# Side-chain replacements in a minibinder against a (4Fe-4S)-binding protein

Target, a (4Fe-4S)-binding protein from Bacillota: MAKLRKPSPKYAVVACSGGCRATADCQYGCVGCGVCVSVCPFEAIELNALGVAEVDWTRCIGCGKCAKECPRAVISIHDRLNPIVVKCSNHDAGKAARQMCEVSCIGCGLCAKACPAGAITVKENLSEIDESLCLSCGQCAVKCPRHAIVDMRGILTPKCW

Starting minibinder, 89 residues: PSIRQEMKLLINAFKEFYLDMVEEPVKKIKDEKELREQLYSQIETFKEMKKGIKKLGLEKIIERILDTKIKRSDNKVVKEFLKLLKELL

In silico complex, binder last:
Amino acid sequence: MAKLRKPSPKYAVVACSGGCRATADCQYGCVGCGVCVSVCPFEAIELNALGVAEVDWTRCIGCGKCAKECPRAVISIHDRLNPIVVKCSNHDAGKAARQMCEVSCIGCGLCAKACPAGAITVKENLSEIDESLCLSCGQCAVKCPRHAIVDMRGILTPKCW
Amino acid sequence: PSIRQEMKLLINAFKEFYLDMVEEPVKKIKDEKELREQLYSQIETFKEMKKGIKKLGLEKIIERILDTKIKRSDNKVVKEFLKLLKELL
């Protein structure tokens, strides 16, 4: 039952990790409203102990209902071949981003420097992975000093820091 | 099927190999001899993957993944096995 290998090639990601470590006082991140939980027909989404939505990859089929309804627009749909994701939506300058969240992207660009595929740009102070170029090697996630880039398979980073 | 897509597929296949053939056995097998036998039985599977790794020029990328897992592992048998995979690369 657990780790069921479903035929669906897609899954949802919430681009906010504050729920593991940070009190999200961030104007960009998840607000814990629970809309995504209520609309998910597969019970794949729960609010964690800090009130931030987390998606269970094993239950999600990538239908996109949660992404459509999210009032903060922080949920996106990814191919399962792209498990390396940026779990932050903060566009503030690095000092401000650091002050409001323990796991925020600060726009430092170390991920882009580490990427062997040239798949990463920092755009408006936020790391962005071009999944058409990404090889899923996870070097960006390993090198991120803020832990804002996560391996959703839990292989190269914990799923939650 | 582009070469970039083949590279991504192989890297993901290696990560799935690691999860299924290294990480899961470590959770289930407590006896050191039994764990060693289980891990080392996977060498032929890795050698087949090695052919694709060399063809696509992915040795450095796979080596970095192995280095990360070696550094972070606290299991002596697992470290030994991963170092062997790195040497076979």

The site is mostly loops. Binder helix 1 lies along target L81, N82, the E131 to S136 stretch, R153 and I155, while helix 3 meets target P116, I155, L156 and the helical Q139. All structures and binding verdicts here are computed, not measured. Each mutant is made from, and compared with, the incumbent, the best design so far.

## I61Q

What happens when glutamine replaces isoleucine in binder helix 3?

Prediction: The mutant ranks far worse. I61 rests against target P116, whereas the mutant cannot be placed reliably. A polar amide probably suits this nonpolar contact poorly.

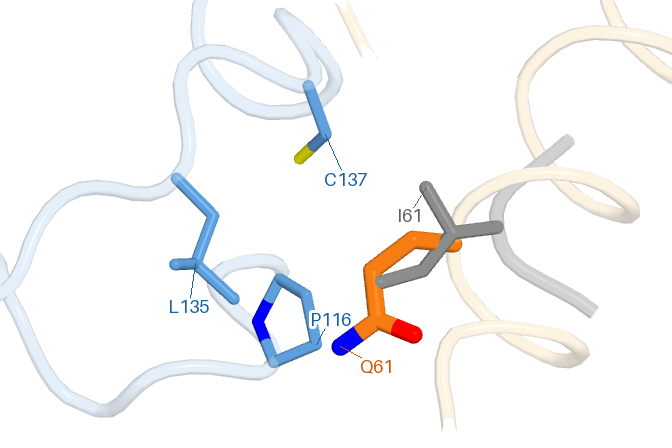
I61Q near target P116, L135 and C137, with the old side chain gray, the new one orange and target residues blue. In every panel, a dashed line is a polar contact in that particular model; some don't hold up in repeat predictions, and the text doesn't count them.

## E16P

How does proline fare in helix 1?

Prediction: Predicted affinity is much lower. E16 forms a salt bridge with target R153, and the mutant has no dependable pose. Proline removes the charge but may also distort the helix, so the bridge's own value stays unclear.

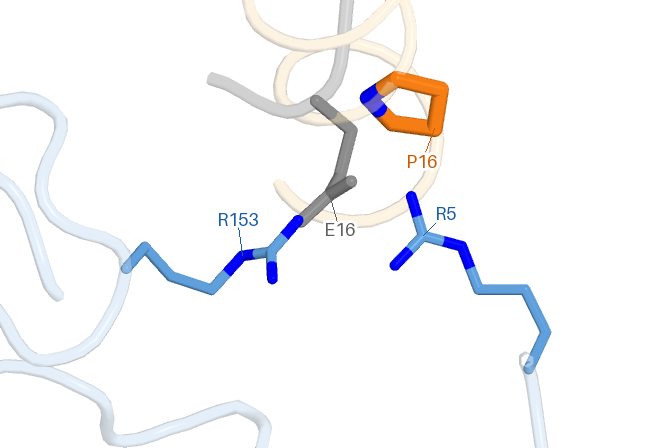
E16P overlaid on the incumbent's pose, with target R5 and R153.

## I61F

What does an aromatic ring do at binder position 61?

Prediction: It makes a far poorer predicted binder. Isoleucine's fit against target P116 gives way to an uncertain pose. Since phenylalanine is also nonpolar, size and shape likely matter here too.

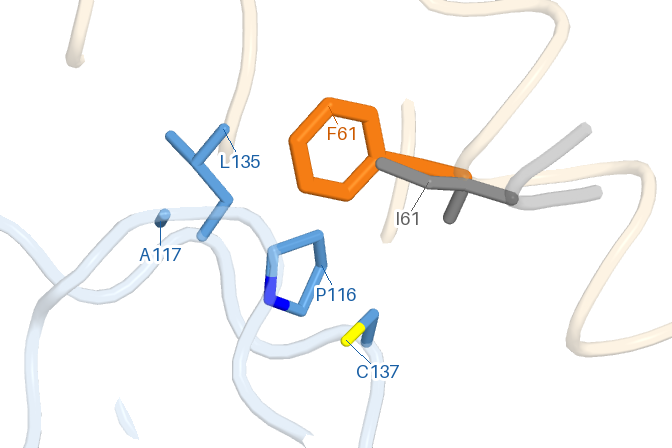
I61F beside target P116, A117, L135 and C137.

## I65Y

How does tyrosine compare with isoleucine one turn further along helix 3?

Prediction: The replacement is computed to be strongly unfavorable. I65 lies against target L156; with tyrosine, no convincing arrangement emerges. The larger ring may not fit.

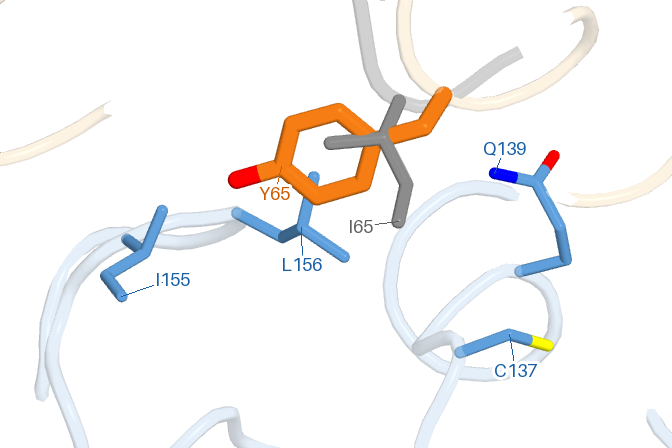
I65Y with target C137, Q139, I155 and L156.

## K8L

What follows when this helix 1 lysine becomes leucine?

Prediction: Predicted affinity falls sharply. K8 hydrogen-bonds to target N82 and the backbone of E131 and C134, and leans on target L135. Leucine's side chain cannot donate hydrogen bonds, which may explain the mutant's unsettled placement.

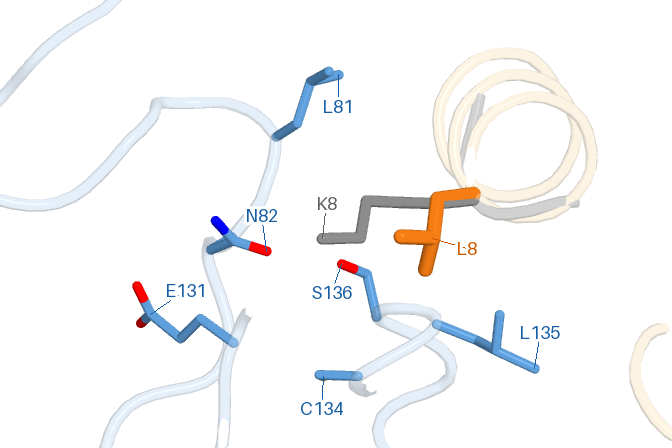
K8L overlaid on the incumbent's pose, with target N82, E131, C134 and L135.

## R4Y

Where does tyrosine rank near the start of helix 1?

Prediction: It ranks worse. R4 lies along target L133 and hydrogen-bonds to its backbone, while Y4 only grazes target L135. The rigid ring apparently cannot reproduce arginine's flexible reach.

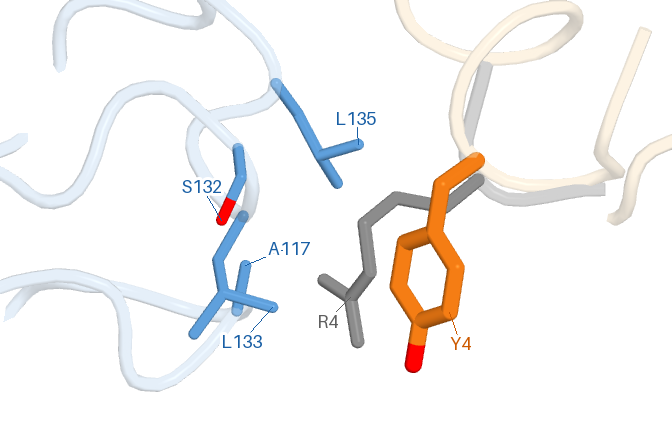
R4Y near target S132, L133 and L135.

## R64I

What comes of exchanging this helix 3 arginine for isoleucine?

Prediction: The ranking is about level, and the incumbent stays. R64 contacts target Q139; I64 adds target P116 and C137. Binder N12 and I61 gain contacts, but K8 loses its hold on target C134 and L135, and N12 its hydrogen bond to target L81. Gains and losses may cancel.

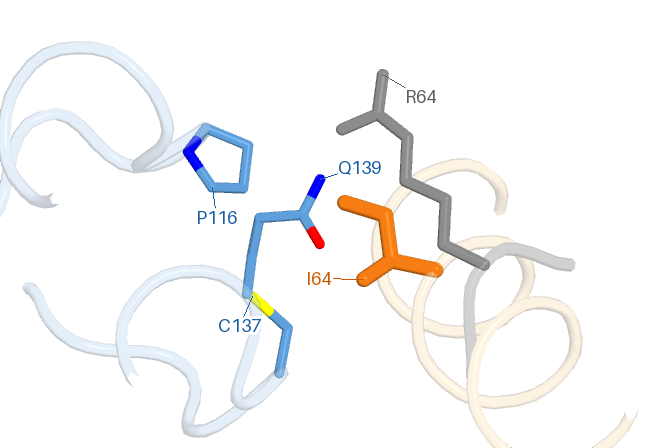
R64I with target P116, C137 and Q139.

## N12Q

What does lengthening this helix 1 amide by one carbon do?

Prediction: The mutant is a much poorer predicted binder. N12 nestles against target L81 and hydrogen-bonds to its backbone. Q12 merely brushes target P83 and R153, suggesting that the longer amide is left without a good partner.

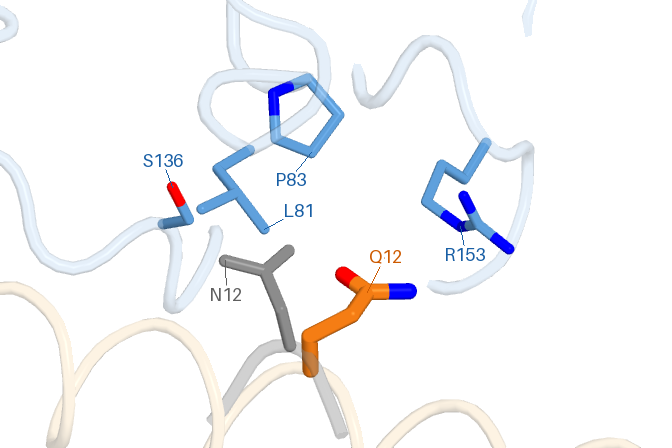
N12Q among target L81, P83, S136 and R153.

## R72F

How does phenylalanine fare at position 72 of helix 3?

Prediction: Predicted affinity is lower. R72 hydrogen-bonds to the backbone of target L156, while F72 finds no lasting contact. The missing bond is the likely cost.

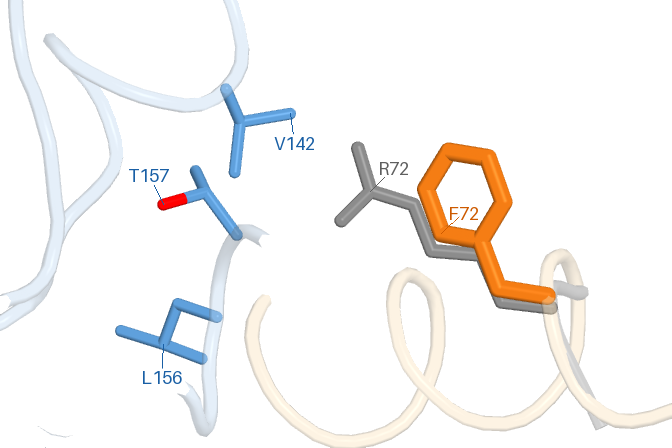
R72F near target V142, L156 and T157.

## K8H

How does histidine compare with lysine at binder position 8?

Prediction: It ranks far worse. Lysine's bonds to target N82, E131 and C134 give way to an unreliable pose. Taken with leucine, this suggests a need for length and positive charge beyond mere polarity.

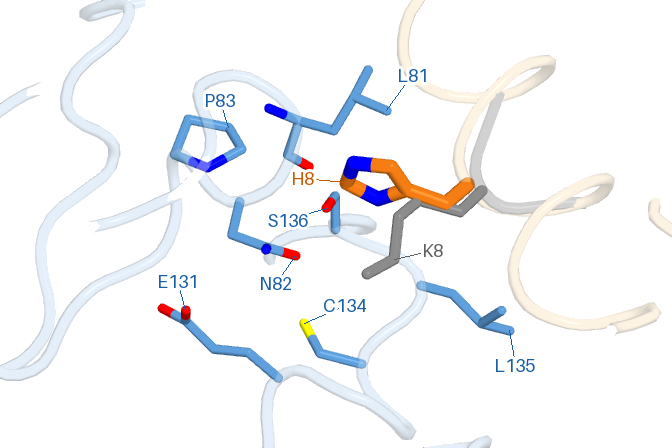
K8H overlaid on the incumbent's pose, with target N82, E131, C134 and L135.

## I11V

What happens when this helix 1 side chain is one carbon smaller?

Prediction: Predicted affinity hardly changes, so the incumbent remains. I11 sits against target L135, whereas V11 only skims target L135, S136 and C137. A new contact between binder K15 and target L156 may compensate.

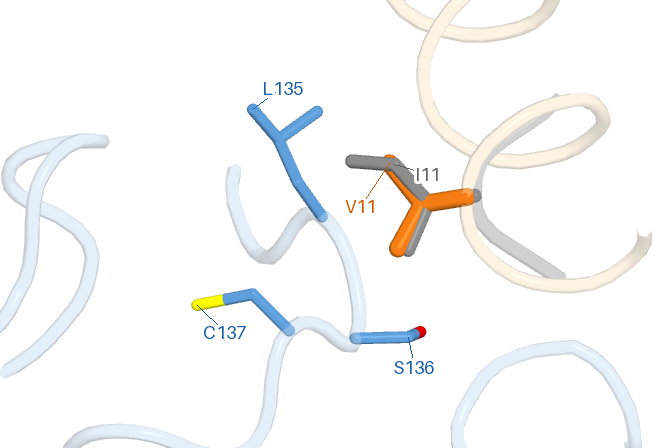
I11V beside target L135, S136 and C137.

## L19K

What does lysine do at position 19 of helix 1?

Prediction: It is computed to be highly unfavorable. L19 presses against target I155, which K19 scarcely reaches. The binder shifts, and its N12 stops packing against target L81. A charge probably sits badly on this nonpolar patch.

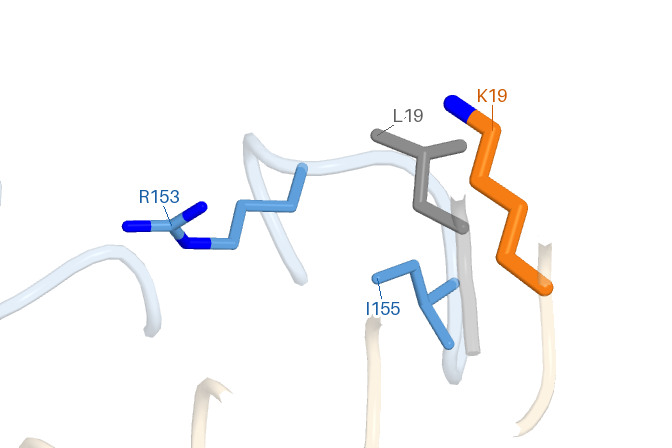
L19K with target R153 and I155.

## R64L

Where does leucine rank at binder position 64?

Prediction: It ranks far below the incumbent. Like arginine, L64 contacts target Q139, though binder K8 loses its packing with target L135. R64I shares that loss without the penalty, so the contacts do not explain the drop.

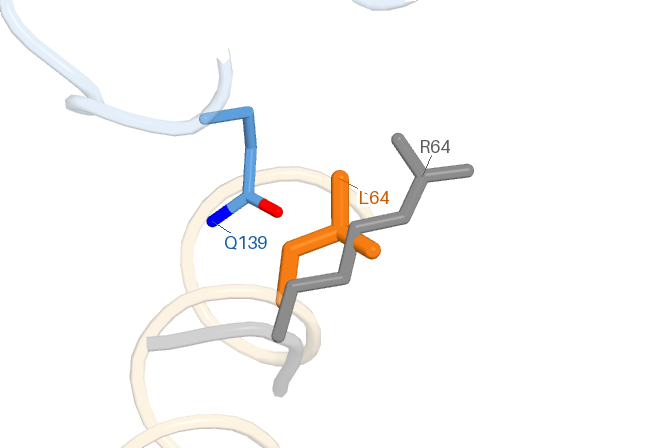
R64L beside target Q139.

## R64V

And what of valine at the same position?

Prediction: The mutant is a poorer predicted binder than the incumbent. Both valine and arginine touch target Q139, leaving no evident cause in the contacts.

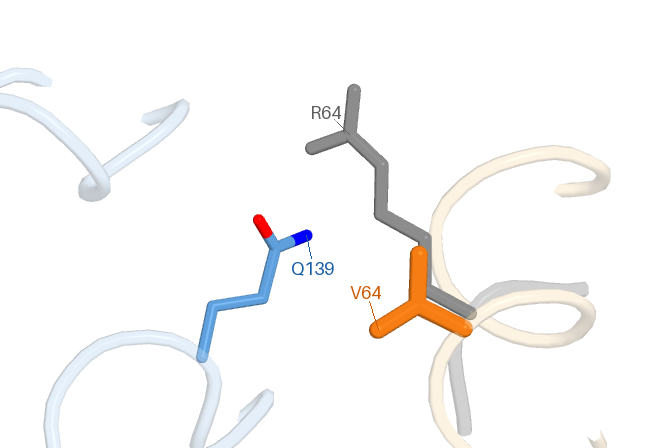
R64V beside target Q139.

## R64F

How does phenylalanine fare there?

Prediction: The mutant ranks better and becomes the incumbent. F64 keeps the contact with target Q139 and extends to V142 in the target's helix. Since isoleucine, leucine and valine bring no gain, the ring's breadth and reach probably matter more than hydrophobicity alone.

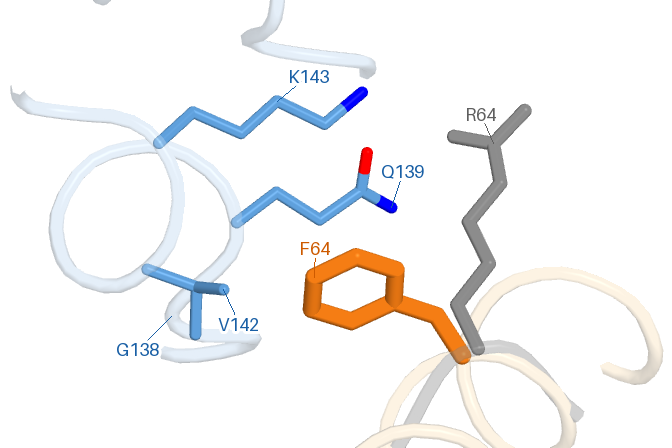
R64F with target Q139, V142 and K143.

## K15F

With F64 in place, what does phenylalanine do at position 15 of helix 1?

Prediction: Predicted affinity is higher, and this replacement is also kept. K15 hydrogen-bonds to the backbone of target S136 and touches I155; F15 instead settles among target C137, R153, I155 and L156. Binder T68 now meets target V142, while binder E16 loses its salt bridge and I65 its contact with target L156. Broader packing seems to outweigh these losses.

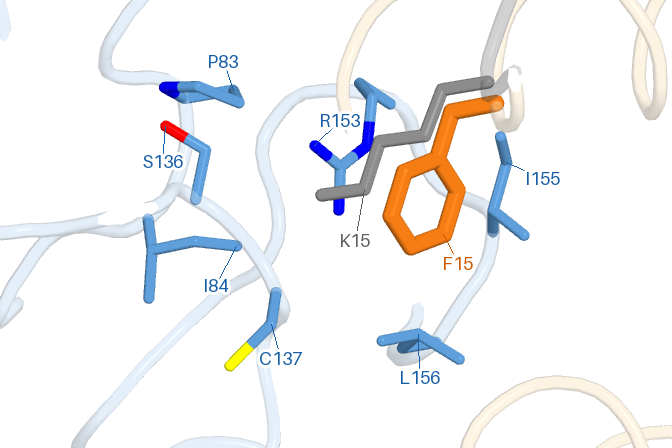
K15F among target S136, C137, R153, I155 and L156.

## N12M

With F15 and F64 present, how does methionine fare at binder position 12?

Prediction: It ranks about the same, and N12 stays. M12 gives up the hydrogen bond to target L81 but lies against target L81, P83, S136 and R153. This packing, which glutamine lacks, may offset the lost bond.

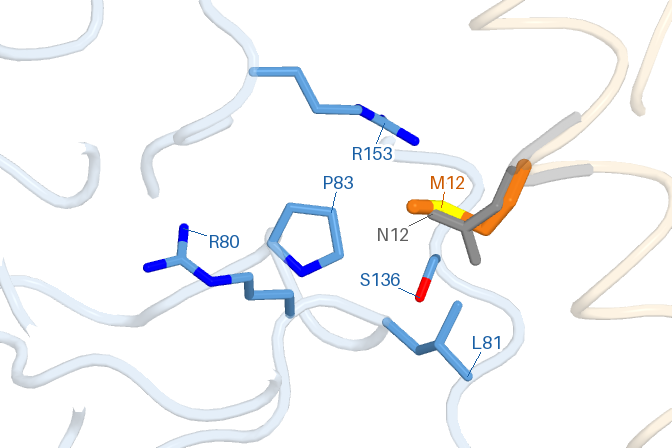
N12M among target L81, P83, S136 and R153.

## What this target wants

The best design carries R64F and K15F: PSIRQEMKLLINAFFEFYLDMVEEPVKKIKDEKELREQLYSQIETFKEMKKGIKKLGLEKIIEFILDTKIKRSDNKVVKEFLKLLKELL

It ranks far better than the start, and its interface is modelled with confidence.

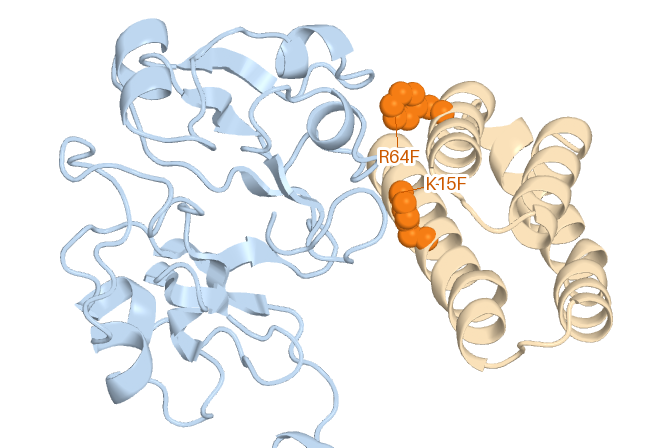
The whole complex, with the target pale blue, the binder pale orange and the K15F and R64F side chains as orange spheres.

The predictions favor aromatic packing at binder positions 15 and 64, with F15 against target C137, R153, I155 and L156, and F64 against target Q139, V142 and K143. They also favor long, positively charged hydrogen-bond donors facing the target's loop backbone: binder K8, R4 and R72.

Aliphatic side chains suit binder L19, on target I155, and binder I61, on target P116. There is latitude at binder position 11, for isoleucine or valine, and at 12, for asparagine or methionine.

In the binder, the predictions argue against proline at 16, lysine at 19, glutamine at 12 or 61, bulky rings at 61 or 65, leucine or valine at 64, and giving up the basic side chains at 4, 8 and 72.